# Tuning a minibinder against a Rieske domain protein

The target was a Rieske domain-containing protein from a Betaproteobacteria bacterium. The site addressed here is made mostly of short strands and the loops around them, and it mixes hydrophobic, polar and acidic side chains with exposed backbone.

Target sequence: MARIDVTEAVQSLGAGESRALAAGGEEIALCRGDSGVFAVADLCTHAHARLTDGFVLGDLIECPLHQAQYRLDTGELVEGPECPALRTFPLIEQGGRWFVET

The starting design was a 76-residue minibinder with two main helices: VSALFRAFPRSDYTRADYERLARRYRELLEILRTRPLSPRRRRKLREYLEDMLDQISIARFLRRRERLARRRRRAA

The two are predicted to dock like this:
């Protein structure tokens, strides 16, 4: 399990924003929702559209292709065509810095 | 054409997909009209809505092609 410093990426996110990054061989969407910041897979499980091209509203991220809506905290699908949950990645704040675990 | 169109699997767009897209478009348009959003988020939502309209147009085109193909098969 790799632990990667993503502090600058997290600090650059405004409310309701998302940013793509590659870390530990994973394509990750960092998202700032209403409840905090989250790391989820950037590829939608339905058709592999990029979720960072979608829209964050509340604590959900919406895929731009079929409007699947996933919870940022669990990756669970809450609306849209039936498809698997998103993979989530632990995002840990420690000593003023942020780390994603892959 | 936007990045959204290039990723869209045009051949698998169903009536249910169209109806979901159209409903969500109206919901997000209401959010754009009524909610306080930062200029950056307002711009992104507007671009997202424009991409959704393009998807709707593609879906209508594909459904029309399918209806015409069915008519030819029945007429033959």
């Amino acid at each position: 399990m790799a632990r990667i410093d993503v502090t600058e990426a997290v600090q650059s996110l405004g409310a309701g924003e998302s940013r793509a990054l590659a870390a530990g061989g994973e394509e990750i969407a960092l998202c700032r929702g209403d409840s905090g910041v989250f790391a989820v897979a950037d590829l939608c499980t339905h058709a592999h559209a990029r979720l960072t091209d979608g829209f964050v509203l509340g604590d959900l991220i919406e895929c731009p292709l079929h409007q699947a809506q996933y919870r940022l905290d669990t990756g669970e699908l809450v609306e849209g065509p039936e498809c698997p949950a998103l993979r989530t990645f632990p995002l840990i704040e420690q000593g003023g810095r942020w780390f994603v675990e892959t | 054409v936007s990045a959204l169109f290039r990723a869209f699997p045009r051949s698998d767009y169903t009536r249910a997909d169209y109806e979901r897209l159209a409903r969500r478009y109206r919901e997000l348009l209401e959010i754009l009209r009524t909610r306080p959003l930062s200029p950056r988020r307002r711009r992104k939502l507007r671009e997202y809505l424009e991409d959704m309209l393009d998807q709707i147009s593609i879906a209508r085109f594909l459904r029309r092609r399918e209806r015409l193909a069915r008519r030819r098969r029945r007429a033959a």

All structures and outcomes below come from a computational model, so they are plausible predictions that no experiment has checked. Each round applied one or more swaps to the baseline, meaning the best design up to that point.

## Round 1: R41H

The binder's R41, in the second helix, lay against the target's G16 and hydrogen-bonded to the backbone of V56. With histidine in its place, predicted binding was greatly improved, and R41H entered the baseline.

H41 kept both interactions and also reached the target's F55, suggesting that a compact ring suits this aromatic neighbour better than a long, charged chain. Elsewhere, the binder's I31 and R35 settled against the target's L57, and R35 formed a salt bridge with the target's D34.

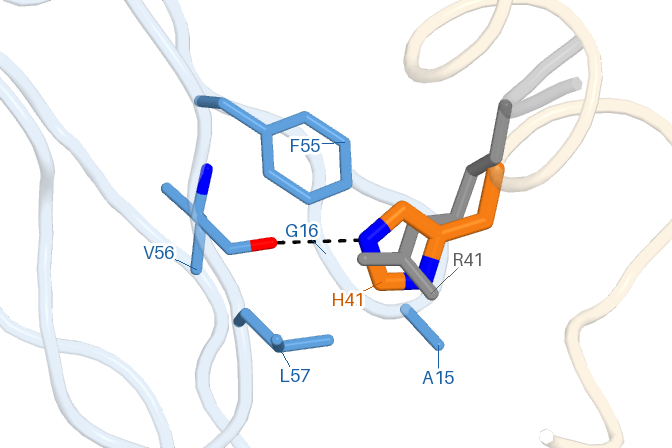
R41H beside target residues G16, F55 and V56, with the old side chain in gray, the new one in orange and the target's residues in blue. In every panel, a dashed line is a polar contact in that particular model; a bond that most other predictions lack is treated as absent in the text.

## Round 2: L21I + R35M

L21, in the binder's first helix, touched the target's Q67, while R35, in the loop between the helices, contacted the target's D34 and L57. Predicted affinity fell sharply with these swaps, and both were dropped.

The variant could not be placed reliably on the target. Methionine cannot form a salt bridge, and isoleucine branches close to the backbone, which helices tolerate less well. Either change could have contributed.

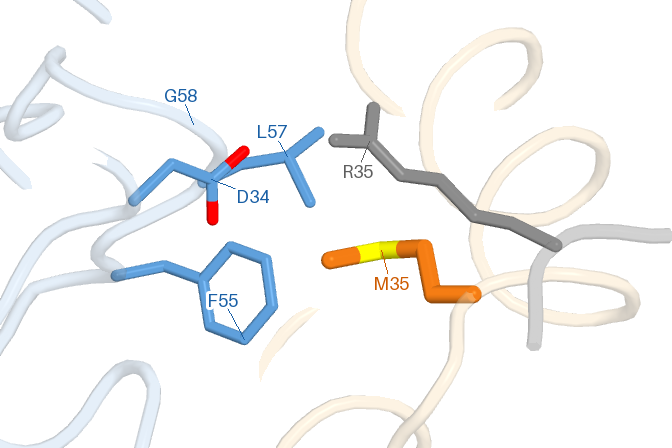
R35M, overlaid on the baseline's pose, near target residues D34 and L57.

## Round 3: L4F + R24L

The binder's L4, in the N-terminal loop, had no stable contact in the baseline. R24, in the first helix, formed a salt bridge with the target's E62 and rested against Q67. The pair underperformed badly in silico and was discarded.

No convincing binding mode emerged. The likelier cause is R24L, which removes the charge partner of the target's E62, although the larger ring at position 4 cannot be ruled out.

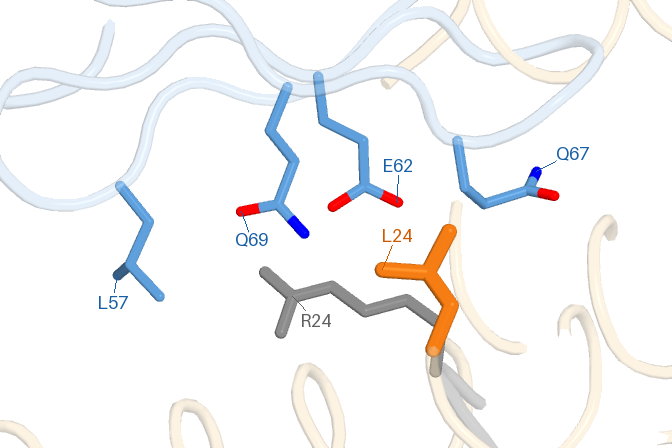
R24L, superimposed on the baseline's pose, with target residues E62 and Q67.

## Round 4: L28R

L28, in the binder's first helix, sat against the target's F55. Arginine here was predicted to impair binding severely, so leucine stayed.

This single swap was enough to leave the binder's placement uncertain. Leucine makes a good hydrophobic partner for a phenyl ring, whereas arginine probably brought too much length and a charge that is costly to bury.

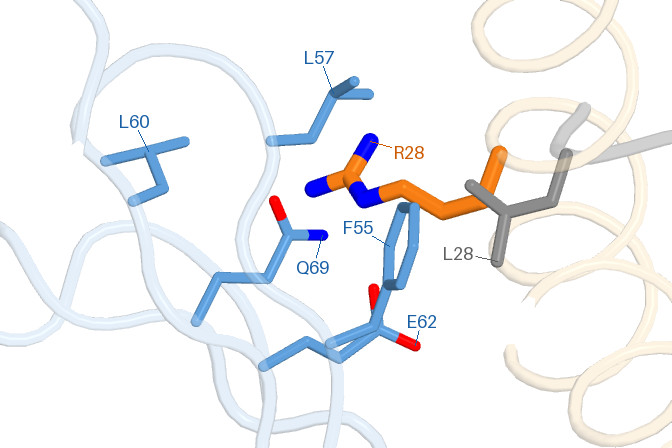
L28R, laid onto the baseline's pose, near target residues F55, L57 and E62.

## Round 5: D17E + R20Y

Early in the first helix, the binder's D17 touched the target's H66, and its R20 hydrogen-bonded to the H66 backbone while contacting P81. Predicted affinity increased, and both swaps were carried forward.

The binder's new E17 made no lasting contact. Y20, however, spread across the target's Q67, E79, G80 and P81, with hydrogen bonds to Q69 and the Q67 backbone. The binder's M52 and Q55 also engaged Q67. A flat ring with a polar tip plausibly fits this glycine-proline surface and its polar rim, though the swaps were not tested separately.

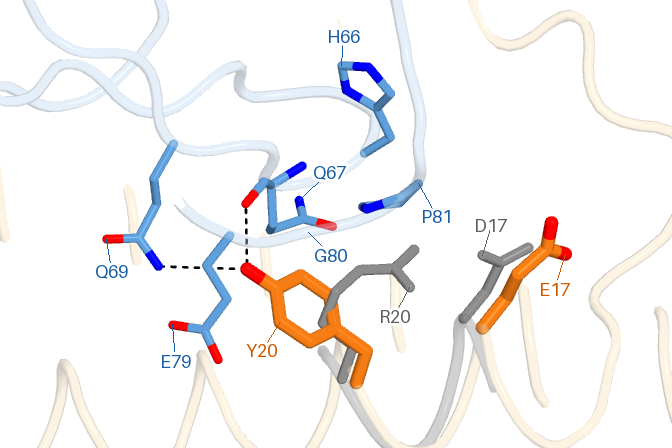
R20Y and D17E with target residues H66, Q67, Q69, E79, G80 and P81.

## Round 6: Y20R + R35H + Q55F

The binder's Y20 covered the patch around the target's P81, its R35 touched the target's L57, and its Q55, in the second helix, hydrogen-bonded to Q67 and the L65 backbone. Predicted binding was reduced, and the baseline stood.

R20 reached only P81, while the binder's H35 and F55 found no steady partners. The binder's R23 also lost its salt bridge to the target's E79. New contacts, including a bridge from the binder's R6 to the target's D53, apparently could not offset the lost packing and hydrogen bonds.

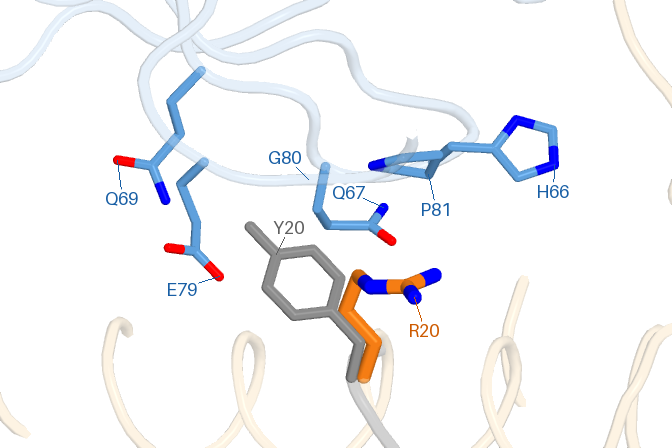
Y20R near target residues Q67, E79 and P81.

## Round 7: Y20H

This swap put a smaller ring in place of the binder's Y20, which lay over the target's Q67 and E79 to P81 and bonded to Q69. Predicted binding was essentially unchanged, and tyrosine was retained.

H20 covered the same residues and kept the bond to the Q67 backbone, but lost the one to Q69. Ring packing and the backbone bond therefore seem to matter more than reaching Q69.

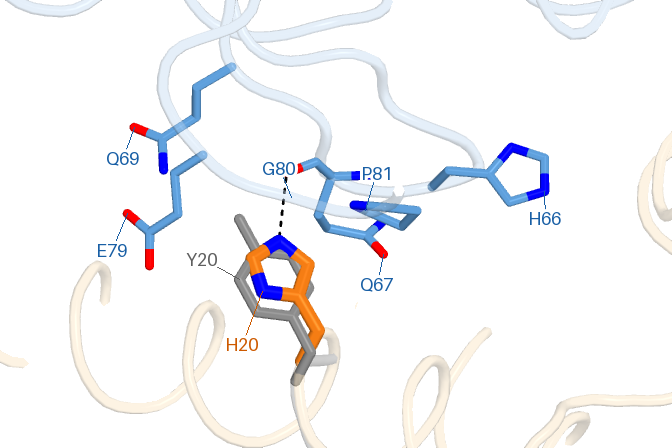
Y20H with target residues Q67, Q69, E79, G80 and P81.

## Round 8: Y20E

Glutamate next replaced the same tyrosine, whose contacts included the target's E79, G80 and P81. The swap was expected to hurt binding greatly and was not kept.

The model gave no dependable complex. Glutamate lacks the flat ring shared by tyrosine and histidine, and unlike the original arginine, it would probably repel the target's E79.

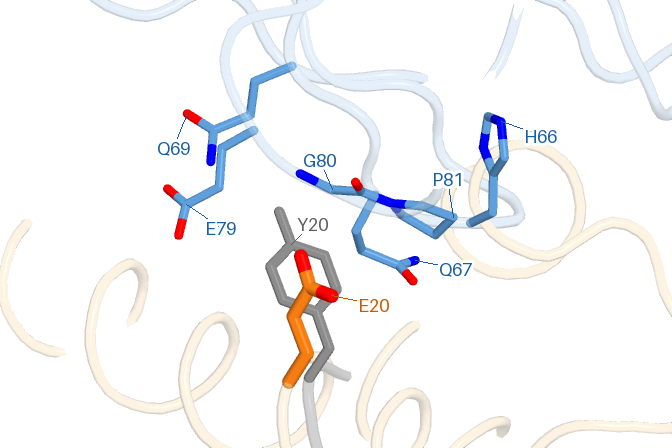
Y20E, overlaid on the baseline's pose, near target residues Q67, E79 and P81.

## Round 9: A3G + R23D + Y48T

The binder's A3 had no regular partner, and its R23 paired with the target's E79. Y48, in the second helix, nestled among the target's G54, F55, E62 and P64, hydrogen-bonding to E62 and the C63 backbone. Predicted affinity dropped steeply, and none of the swaps was adopted.

With the binding mode unresolved, there are two main suspects. Threonine is too short to fill the tyrosine's space, and aspartate turns an attraction to E79 into a likely repulsion.

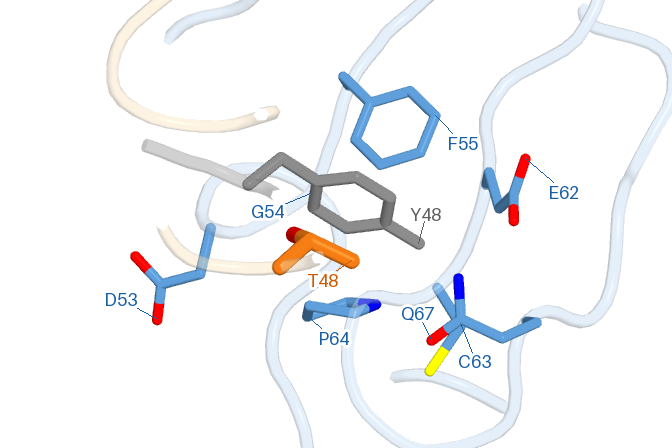
Y48T with target residues G54, F55, E62, C63 and P64.

## Round 10: Y25F

Y25, in the binder's first helix, made no consistent contact with the target. Removing its hydroxyl left predicted binding about the same, so the baseline did not change.

F25 also stayed out of the interface, which probably explains the tolerance. The binder's R10 picked up a contact with the target's L65, without evident benefit.

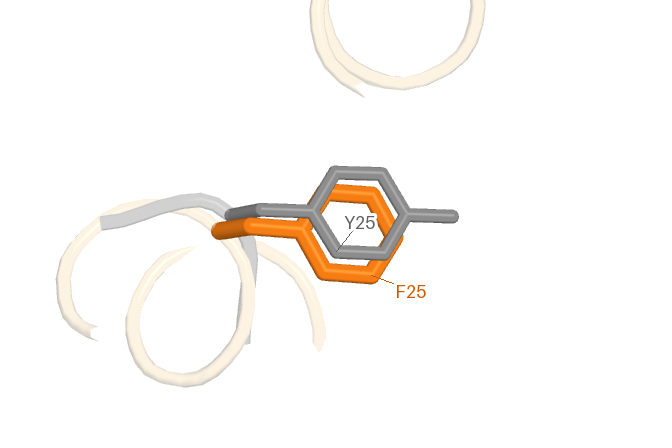
Y25F, with no target residue close enough to be drawn.

## Round 11: K44R + R46E

In the second helix, the binder's K44 leaned on the target's F55 and hydrogen-bonded to the T52 backbone, while its R46 had no stable contact. The variant performed on a par with the baseline in silico and was set aside.

R44 still touched F55 but bonded to the backbone of the target's D53 and G54 instead, seemingly an even trade. The binder's E46 remained uninvolved despite its reversed charge.

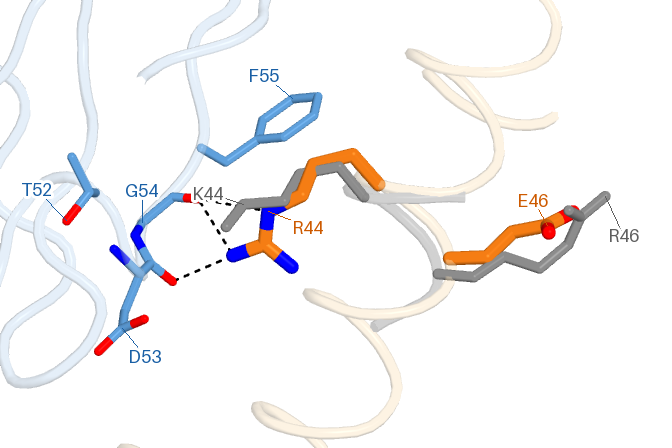
K44R and R46E with target residues T52, D53, G54 and F55.

## Round 12: A3W + R24I + Q55L

The binder's A3 was free of steady contacts, its R24 bridged to the target's E62, and its Q55 bonded to the target's L65 backbone and Q67. These hydrophobic replacements were predicted to impair binding heavily, and all were rejected.

The binder had no well-defined position on the target. Neither isoleucine nor leucine can reproduce those polar side-chain bonds. As in round 3, losing R24 is a plausible cause, but it was never changed alone.

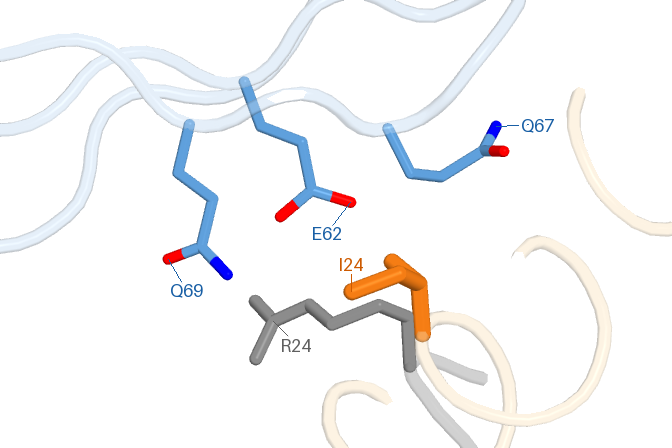
R24I, superimposed on the baseline's pose, with target residues E62, Q67 and Q69.

## Round 13: V1N + S11T + P36R

V1, S11 and P36 all sat in binder loops, and none had a persistent target contact. The combination outperformed the baseline in silico, and all three swaps were kept.

The new residues made no steady contacts either. The binder's R10 gained one with the target's L65, but that also happened in rounds 10 and 11 without helping. The contacts do not explain this gain.

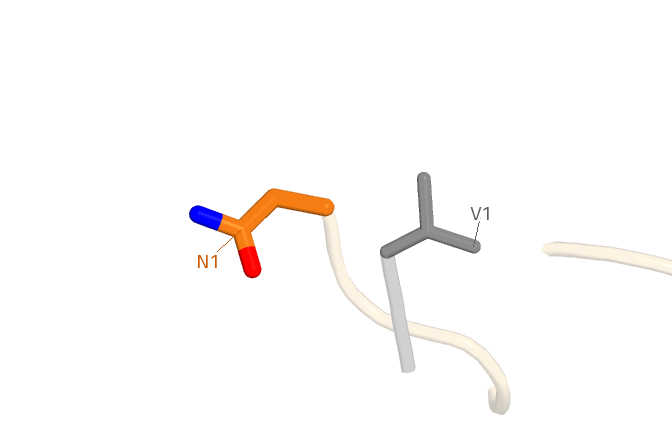
V1N, with no target residue near enough to appear.

## Round 14: L21I

The swap at the binder's L21, which touched the target's Q67, now came on its own. Predicted affinity decreased, and leucine remained.

I21 still reached Q67, but the binder's F8 lost contact with the target's L65, and its R35 lost the bridge to the target's D34. Isoleucine's branching may have shifted how the first helix sat, and may account for part of the loss in round 2.

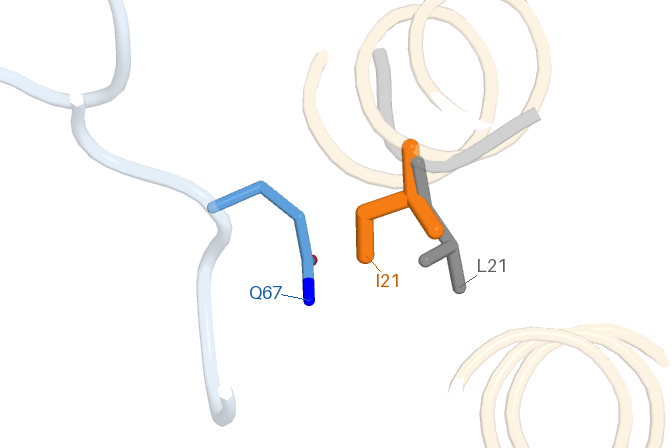
L21I beside target residue Q67.

## Round 15: Y20M + K44Y

The binder's Y20 covered the target's Q67 and E79 to P81, while its K44 engaged the target's F55 and T52 backbone. Together, the swaps greatly reduced predicted binding, and neither was taken forward.

No trustworthy arrangement was found. Methionine offers neither a ring nor a side-chain hydrogen bond donor, and tyrosine at 44 lacks the flexible, positive tip common to lysine and arginine. Both patches may have suffered.

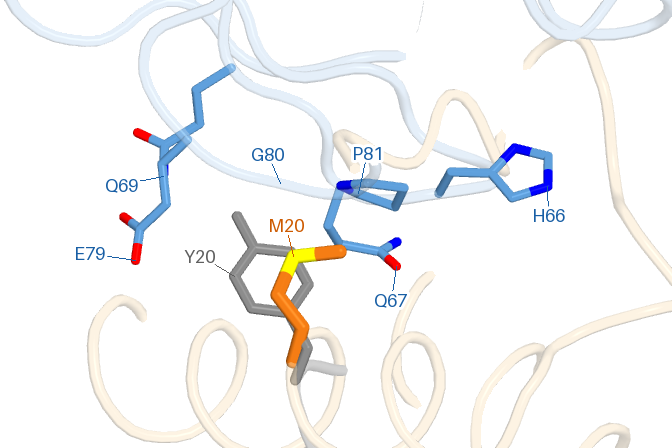
Y20M, laid onto the baseline's pose, near target residues Q67, E79, G80 and P81.

## Round 16: K44R + F61E

The binder's K44 again started against the target's F55 and T52, while its F61, farther along the second helix, had no lasting contact. The pair was expected neither to help nor to hurt, and the baseline was kept.

R44 repeated its switch to the target's D53 and G54 backbone, and the binder's E61 stayed clear of the interface. The binder's R40 lost its packing against the target's E17 and approached the target's like-charged R19, at no apparent net cost.

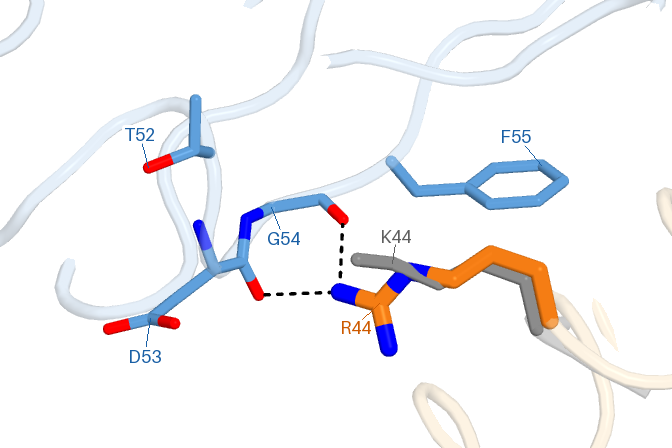
K44R near target residues T52, D53, G54 and F55.

## The best design

The design from round 13 was the best overall, with predicted binding greatly improved over the start. It carried V1N + S11T + D17E + R20Y + P36R + R41H.

Final sequence: NSALFRAFPRTDYTRAEYEYLARRYRELLEILRTRRLSPRHRRKLREYLEDMLDQISIARFLRRRERLARRRRRAA

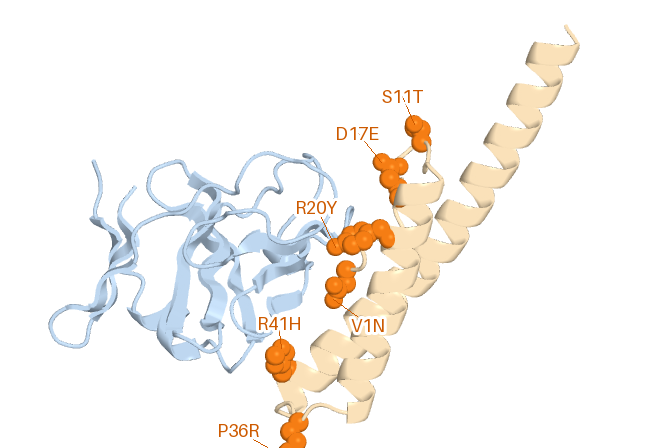
The whole final complex, with the target in pale blue, the binder in pale orange and side chains that differ from the start as orange spheres.

## What this target wants from a binder

Around the target's F55 and L57, the predictions favor hydrophobic packing from the binder's L28, I31 and L45, with histidine at 41 bonding to the target's backbone. Lysine or arginine appears to suit position 44, and Y48 links this patch to the target's E62 and P64.

Near the target's Q67 and P81, they favor a hydrogen-bonding ring at binder position 20, either tyrosine or histidine, with leucine at 21. The best model also pairs the binder's R23 and R24 with the target's E79 and E62, and uses Q55 for hydrogen bonds, although these positions and Y48 were only changed in combinations.

The predictions argue most directly against arginine at 28, glutamate at 20 and isoleucine at 21. Less directly, they discourage shrinking Y48 or trading the interface's salt bridges and hydrogen bonds for hydrophobic side chains.